A minibinder for sarcosine oxidase subunit gamma

The surface this binder covered on sarcosine oxidase subunit gamma, from Hyphomicrobiales, ran across several beta strands and onto the loops and short helices beside them. It included an exposed tryptophan, a stretch of small and nonpolar side chains, and scattered charges. The binder was a 74-residue miniprotein with three helices.

Target sequence: MLDVSSKWRPEPDWALARLSGPGIAICLVTGLTQRLVSGDVDRFLARYDLGRDVGALGLALGERYAVRVARDRLLVVGISPAELADGWHDEGWAVTTVSAALRVVEARGEGIRDLLARGTALDPDNPGPCAAMSFAGMMATIYRHAEAGTLRIHVDRGLASYLWEWLECQPLLGGIGEPAPR

Starting binder sequence: SKKKLTKKEKDYLLEQAMFLLRILVIYDEAVAKKENGEMSDEEYDAYIYYLYYGEEAIKEIRDNYNLLMSQINS

Computed backbone of the complex, before any changes:
Amino acid sequence: MLDVSSKWRPEPDWALARLSGPGIAICLVTGLTQRLVSGDVDRFLARYDLGRDVGALGLALGERYAVRVARDRLLVVGISPAELADGWHDEGWAVTTVSAALRVVEARGEGIRDLLARGTALDPDNPGPCAAMSFAGMMATIYRHAEAGTLRIHVDRGLASYLWEWLECQPLLGGIGEPAPR
Amino acid sequence: SKKKLTKKEKDYLLEQAMFLLRILVIYDEAVAKKENGEMSDEEYDAYIYYLYYGEEAIKEIRDNYNLLMSQINS
Repeated sequence: MLDVSSKWRPEPDWALARLSGPGIAICLVTGLTQRLVSGDVDRFLARYDLGRDVGALGLALGERYAVRVARDRLLVVGISPAELADGWHDEGWAVTTVSAALRVVEARGEGIRDLLARGTALDPDNPGPCAAMSFAGMMATIYRHAEAGTLRIHVDRGLASYLWEWLECQPLLGGIGEPAPR
Repeated sequence: SKKKLTKKEKDYLLEQAMFLLRILVIYDEAVAKKENGEMSDEEYDAYIYYLYYGEEAIKEIRDNYNLLMSQINS
């Protein structure tokens, strides 16, 4: 086993990585508890009092919410393993923690409209009920958080560098922003 | 004590497990290359930090994967 975590501090750069341009600012979001829930998700929403799940470009409020990523699958944010154990639940759903498997990017400002137009064919005026979609050539989960002018984009951790590079190259960001460290 | 899982229930668990496994395979291959001298310490650190960083994150992913597989195989 390698002693990477104790001697090679993750550079704070990812927590501080930012891109900016006229009317847009982008940063990484850290610290979210992210769980996949698969099965009878409508019953799950009721059981955990999560209200209506969030679809493509839908508005999520607060720190505890559910985003629809397939007909029978939610990405649930803000419910800890202490409250909801991983594994199969006889009420009808599988749960697993995916916090370490996803990176989250947040983009805010009026420039998000242009960003969406470049990354996806989705009609932002008629989005569907499922927030899992192709964006910038990769599968992502995309919704709005807290206000209409803020997007959250969840991608596989292994694709995060590709997403960041795609963002850096967008004309909206001038091709200049604070680079992701090394 | 748990009832036997149906095939559909196992399929839900397996889908989640396969999502995690992809990451574990990539991580384990990087460790092997570093141990074999095929990857410098700097290359390894950058690769692991940038993409999948932290032994604690990988431990969490592996523990979750093993939990899912234990239920599938029970």

All structures and binding effects described here were inferred by computation, and none was observed in an experiment. Each variant carried one binder mutation and was compared with the reference, meaning the best design up to that point.

Leu13→Tyr put a larger, aromatic side chain in the binder's first helix, where leucine lay against the target's Trp88 and Ala94. With this mutation, the binder was predicted to hold the target far less firmly. No reliable bound arrangement emerged, so the new contacts were unknown, but the ring may have been too bulky for the space.

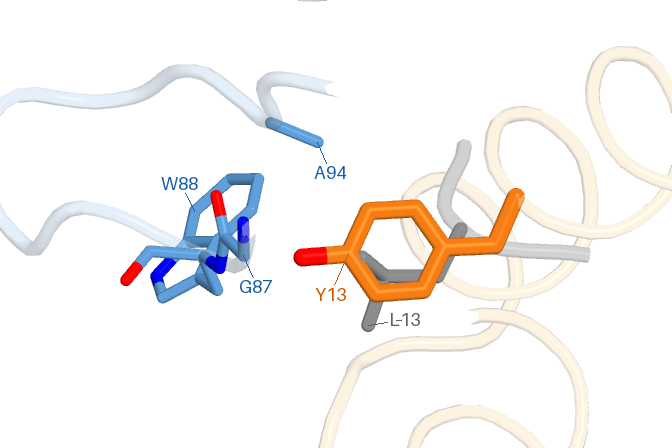
Leu13→Tyr near target Gly87, Trp88 and Ala94, with the old side chain in gray, the new one in orange and target residues in blue. Throughout, dashed lines are the polar contacts of just the one model drawn; the description keeps to bonds found in a majority of the models.

Glu55→Pro changed a residue in the third helix that had no lasting contact with the target. Against the reference, predicted binding was a tie. Proline made no lasting contact either, and new contacts elsewhere, including binder Ala46 against target Trp8, brought no clear benefit.

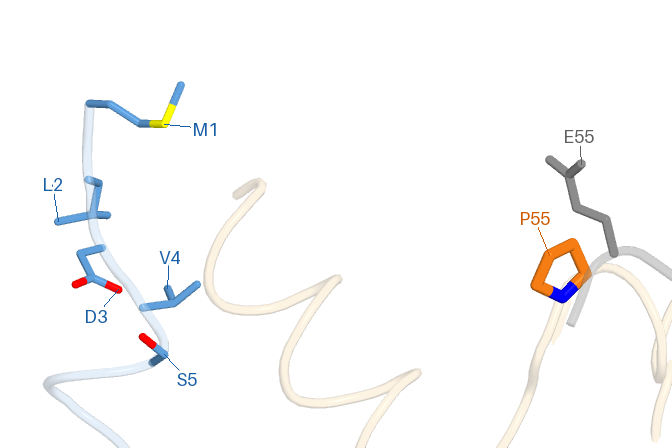
Glu55→Pro with the target's N-terminal residues, Met1 to Ser5.

Leu13→Ile replaced the leucine resting on target Trp88 and Ala94 with its isomer. Compared with the reference, it produced looser computed binding. Isoleucine only grazed those residues, and the binder shifted on the target. Since the two side chains are similarly greasy, shape probably mattered: isoleucine branches closer to the backbone and seemed to fill this spot less well.

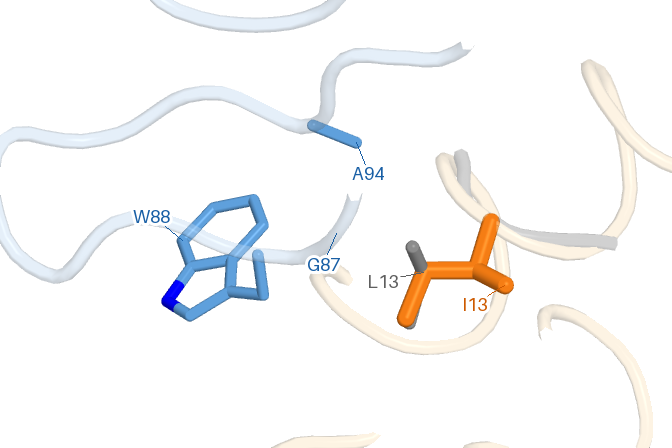
Leu13→Ile beside target Gly87, Trp88 and Ala94.

Asn64→Glu lengthened a third-helix side chain that hydrogen-bonded to the backbone of target Thr97, and gave it a negative charge. Following this mutation, the modelled complex was more stable, and the variant became the reference. Glutamate kept the bond and also lay against target Asp86, Thr96 and Thr97, while binder Gln16 switched some hydrogen-bond partners. The added packing may have outweighed the cost of approaching the negative Asp86.

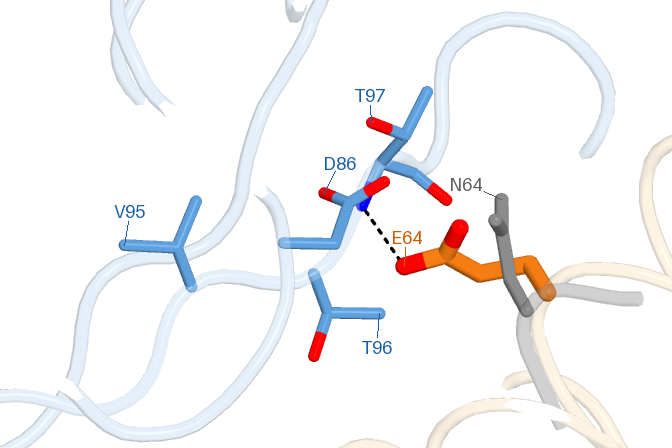
Asn64→Glu with target Asp86, Val95, Thr96 and Thr97.

Tyr12→Ser removed a first-helix ring that covered target Ser38, Gly39, Asp72 and Trp88 and hydrogen-bonded to Asp72. Predicted affinity fell sharply. Serine scarcely reached the target, the binder moved, and its Phe19 lost contact with target Leu36 and Leu102. A hydroxyl on so short a side chain apparently could not replace a ring that helped seat the helix.

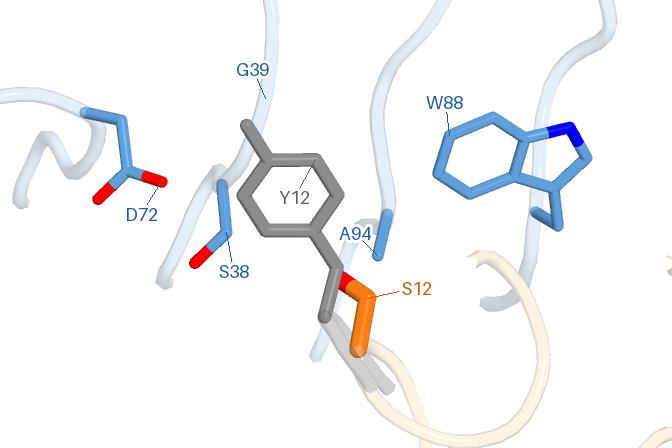
Tyr12→Ser among target Ser38, Gly39, Asp72 and Trp88.

Tyr53→Leu altered the loop between the binder's second and third helices, where tyrosine leaned on target Arg103. With leucine, the binder was expected to hold the target about as firmly. The new side chain only brushed target Arg157, while binder Tyr52 picked up target Trp14. The original contact was probably minor or easily compensated.

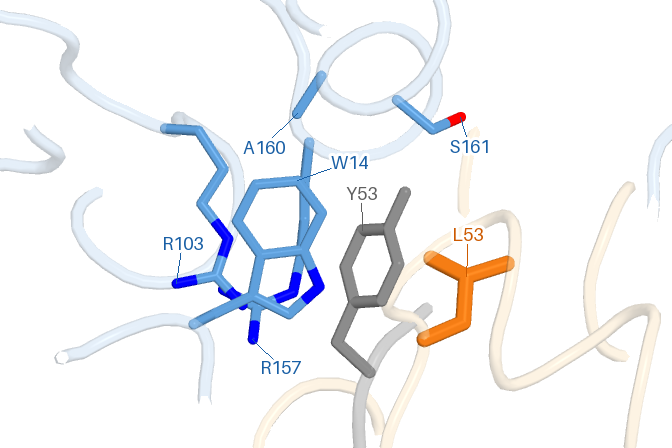
Tyr53→Leu near target Trp14, Arg103 and Arg157.

Tyr12→Glu placed an acid where tyrosine had bonded to target Asp72 and touched Ser38, Gly39 and Trp88. In predicted binding, the advantage went to the reference by a wide margin. Glutamate hydrogen-bonded to target Ser38 but sat close to Asp72, and the binder shifted, its Leu13 leaving target Trp88 and Ala94. Charge repulsion may have contributed, though the serine result suggested that losing the ring was damaging enough.

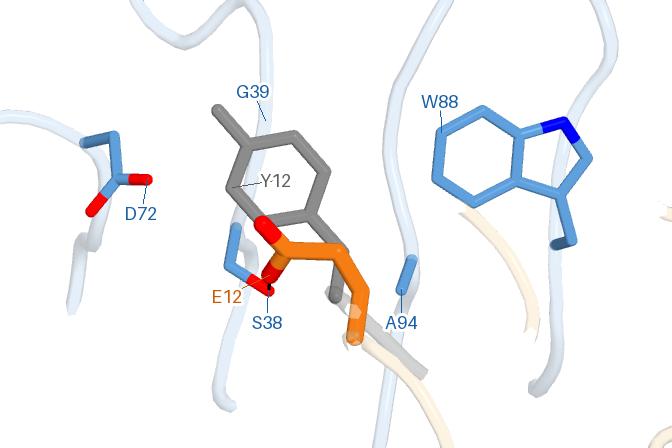
Tyr12→Glu among target Ser38, Gly39, Asp72 and Trp88.

Tyr53→Trp enlarged the loop residue that touched target Arg103. Set beside the reference, it gave roughly equivalent computed binding. Tryptophan settled against target Arg157 and Gly158 instead. With tyrosine, leucine and tryptophan faring alike, this position appeared to have little preference among large side chains.

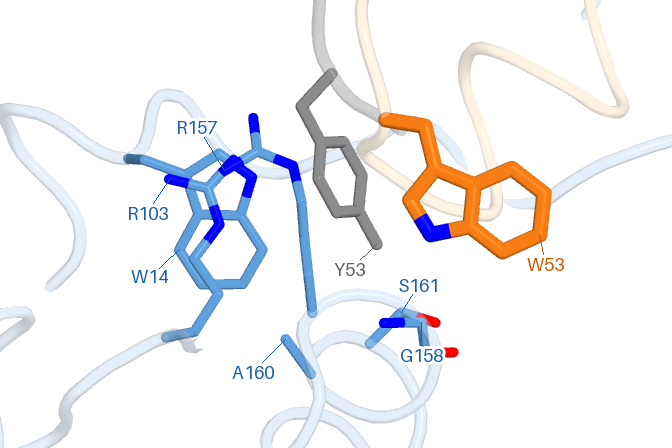
Tyr53→Trp near target Arg103, Arg157 and Gly158.

Tyr49→Gly stripped the side chain from a second-helix residue that rested on target Pro12. Afterward, the complex was predicted to be more stable, and Gly49 joined Glu64 in the reference. Glycine itself only skimmed target Glu11, but binder Tyr50 gained a backbone hydrogen bond to target Ser161 and contact with Glu165, and binder Tyr52 reached target Trp14. Less bulk or a freer backbone may have let these neighbors settle closer.

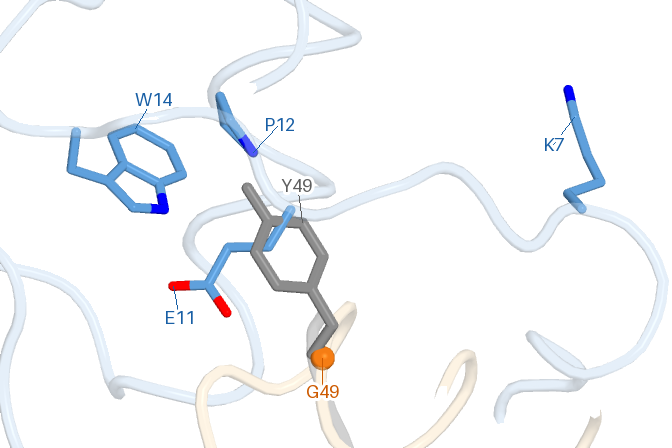
Tyr49→Gly with target Lys7, Glu11, Pro12 and Trp14.

Tyr52→Gly removed a loop side chain that touched target Glu11, Pro12, Trp14, Arg157, Ala160 and Ser161, with hydrogen bonds to Trp14 and Ser161. Computed affinity improved, and Gly52 was carried forward too. Only the position's existing backbone bond to target Arg157 remained, and binder Arg22 lost its salt bridge to target Asp156. These losses did not explain the gain, though glycine may have relieved strain in the loop.

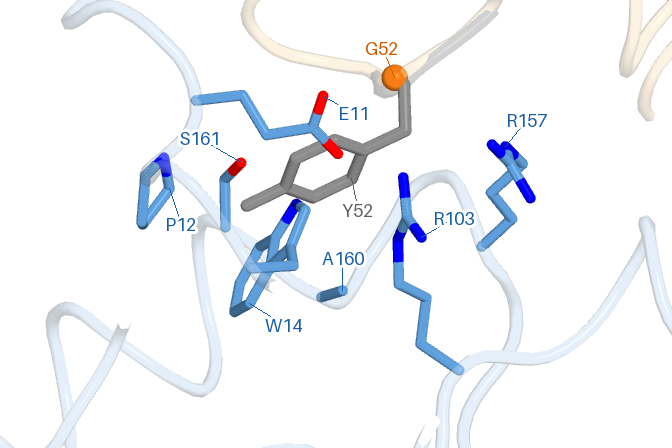
Tyr52→Gly with target Glu11, Pro12, Trp14, Arg157 and Ser161.

Tyr50→Asn shrank a second-helix residue that lay against target Trp8, Ser161 and Glu165 and hydrogen-bonded to the latter two. With asparagine, the modelled binder held the target about as firmly. The backbone bond to Ser161 survived, and asparagine touched target Trp8 and bonded to the backbone of Arg9. Together with a new backbone bond between binder Gly49 and target Glu11, this may have offset the missing ring.

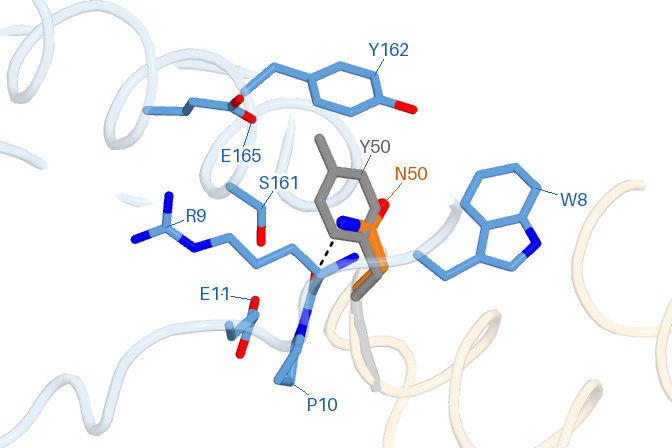
Tyr50→Asn near target Trp8, Arg9, Ser161 and Glu165.

Glu64→Asn restored the starting residue where glutamate touched target Asp86, Thr96 and Thr97. Against the reference, predicted binding came out even, so Glu64 stayed. Asparagine still touched Thr97 and bonded to its backbone, but gave up the other two residues. Glutamate's earlier advantage was not evident with both glycines present, suggesting that it depended on the rest of the binder.

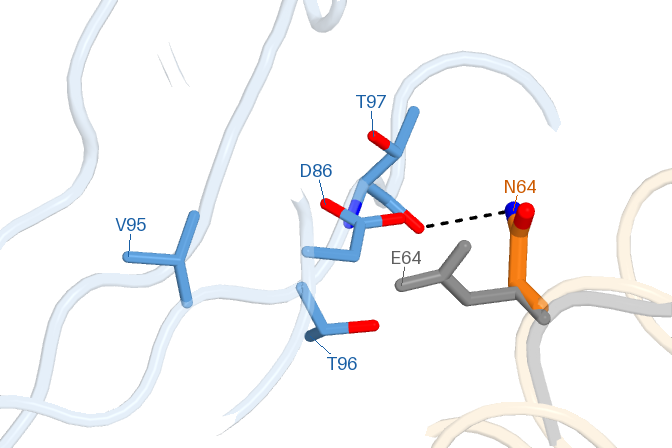
Glu64→Asn with target Asp86, Val95, Thr96 and Thr97.

Gln16→Leu made a first-helix position nonpolar. Glutamine had hydrogen-bonded to target Ser38 and Thr96 while lying over Leu36 and Ala94. Compared with the reference, the mutation produced much the same modelled binding. Leucine covered all of those target residues as well as Val95, so nonpolar packing on the strands plausibly made up for the lost hydrogen bonds.

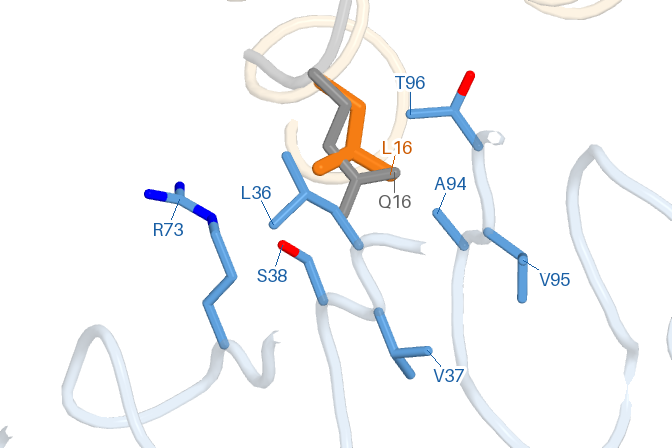
Gln16→Leu over target Leu36, Ser38, Ala94, Val95 and Thr96.

Glu9→Leu removed a charge from a first-helix residue that touched target Trp88. Following the swap, the computed complex was about equally stable. Leucine kept that contact and reached target Gly92 and Trp93. Around Trp88, binder Thr6 and Lys10 took over from Leu5 and Tyr12, in what looked like an even trade.

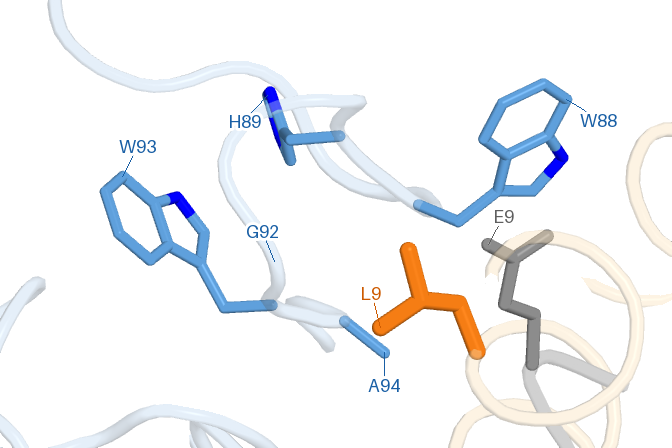
Glu9→Leu beside target Trp88, Gly92 and Trp93.

Tyr50→Gln put a flexible amide in place of the ring that met target Trp8, Ser161 and Glu165. Predicted affinity was essentially unchanged. Glutamine touched and hydrogen-bonded to target Tyr162, and the backbone bond to Ser161 persisted. That bond, shared by tyrosine, asparagine and glutamine, may have mattered more than the side chain.

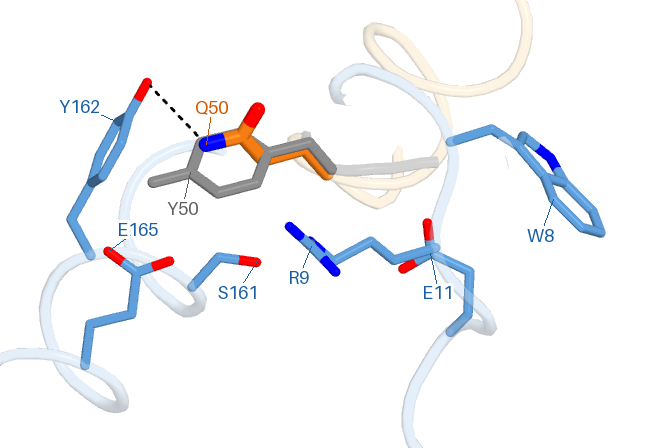
Tyr50→Gln near target Trp8, Ser161, Tyr162 and Glu165.

Glu42→Leu replaced a second-helix acid that made no consistent contact with the target. With leucine there, the binder was predicted to hold on about as firmly as before. Leucine did not engage the target either, which probably explained the indifference.

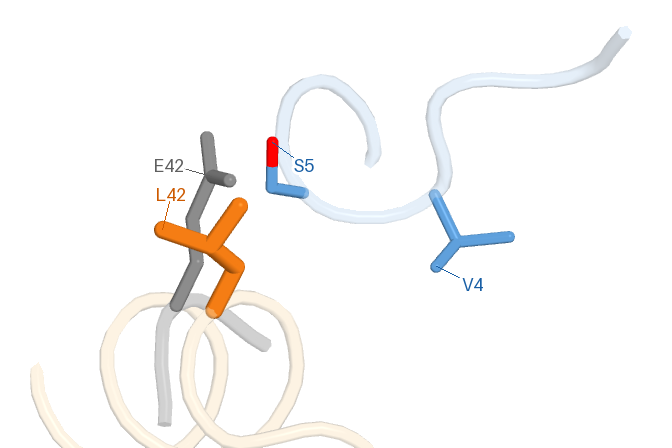
Glu42→Leu with target Val4 and Ser5.

Ile61→Lys introduced a positive charge in the third helix, where isoleucine sat against target Ala100 and Ala101. In computed binding, the reference had a large advantage. The variant could not be placed on the target with any certainty. A likely reason was that the two alanines offered a nonpolar surface, with nothing to repay the cost of burying a charge.

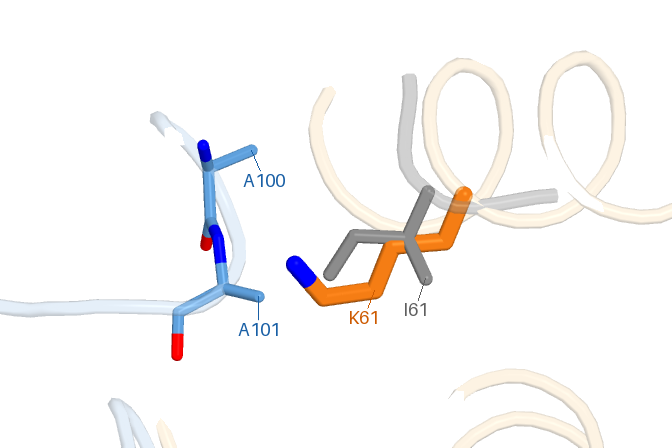
Ile61→Lys, overlaid on the reference's bound position, beside target Ala100 and Ala101.

Glu43→Asp shortened a second-helix acid that touched target Val4. Relative to the reference, it gave similar predicted binding. Aspartate made only glancing contact with target Trp8, and the salt bridge between binder Arg22 and target Asp156 returned. Neither change appeared to count for much.

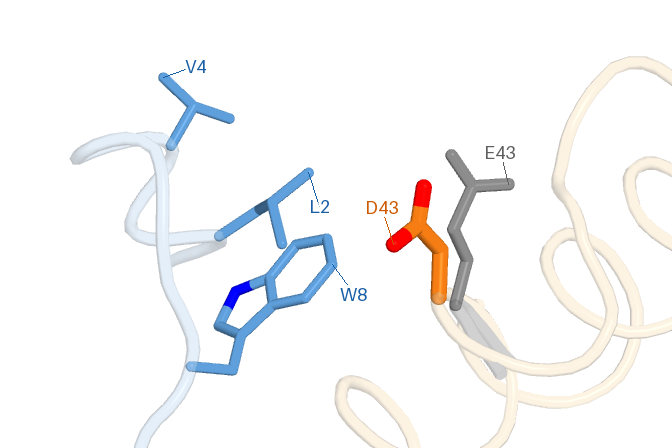
Glu43→Asp near target Leu2, Val4 and Trp8.

The best design overall combined Asn64→Glu, Tyr49→Gly and Tyr52→Gly. It ranked far above the starting binder in predicted binding, and its interface was modelled with confidence.

Final binder sequence: SKKKLTKKEKDYLLEQAMFLLRILVIYDEAVAKKENGEMSDEEYDAYIGYLGYGEEAIKEIRDEYNLLMSQINS

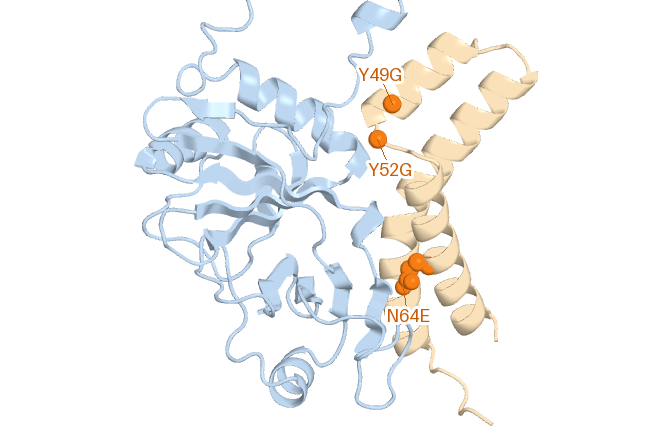
The whole final complex, with the target in pale blue, the binder in pale orange and the side chains that differ from the start as orange spheres.

For this target, the predictions favored a binder anchored by its first and third helices. The most sensitive binder positions called for tyrosine at 12, to span target Ser38 and Trp88 and bond to Asp72; leucine at 13, to fit target Trp88 and Ala94; and a nonpolar residue such as isoleucine at 61, over target Ala100 and Ala101. At binder position 64, both side chains tested bonded to the backbone of target Thr97, with glutamate ahead in one setting and level in another. Position 16 could cover the target's strands with either glutamine or leucine.

Around the end of the binder's second helix, the predictions favored glycine over tyrosine at 49 and 52, with backbone hydrogen bonds from this segment to target Ser161 and Arg157. Binder positions 9, 42, 43, 50, 53 and 55 tolerated the replacements tried. The changes to avoid, on this computed evidence, were a small or acidic residue at 12, an aromatic or beta-branched one at 13, and a positive charge at 61.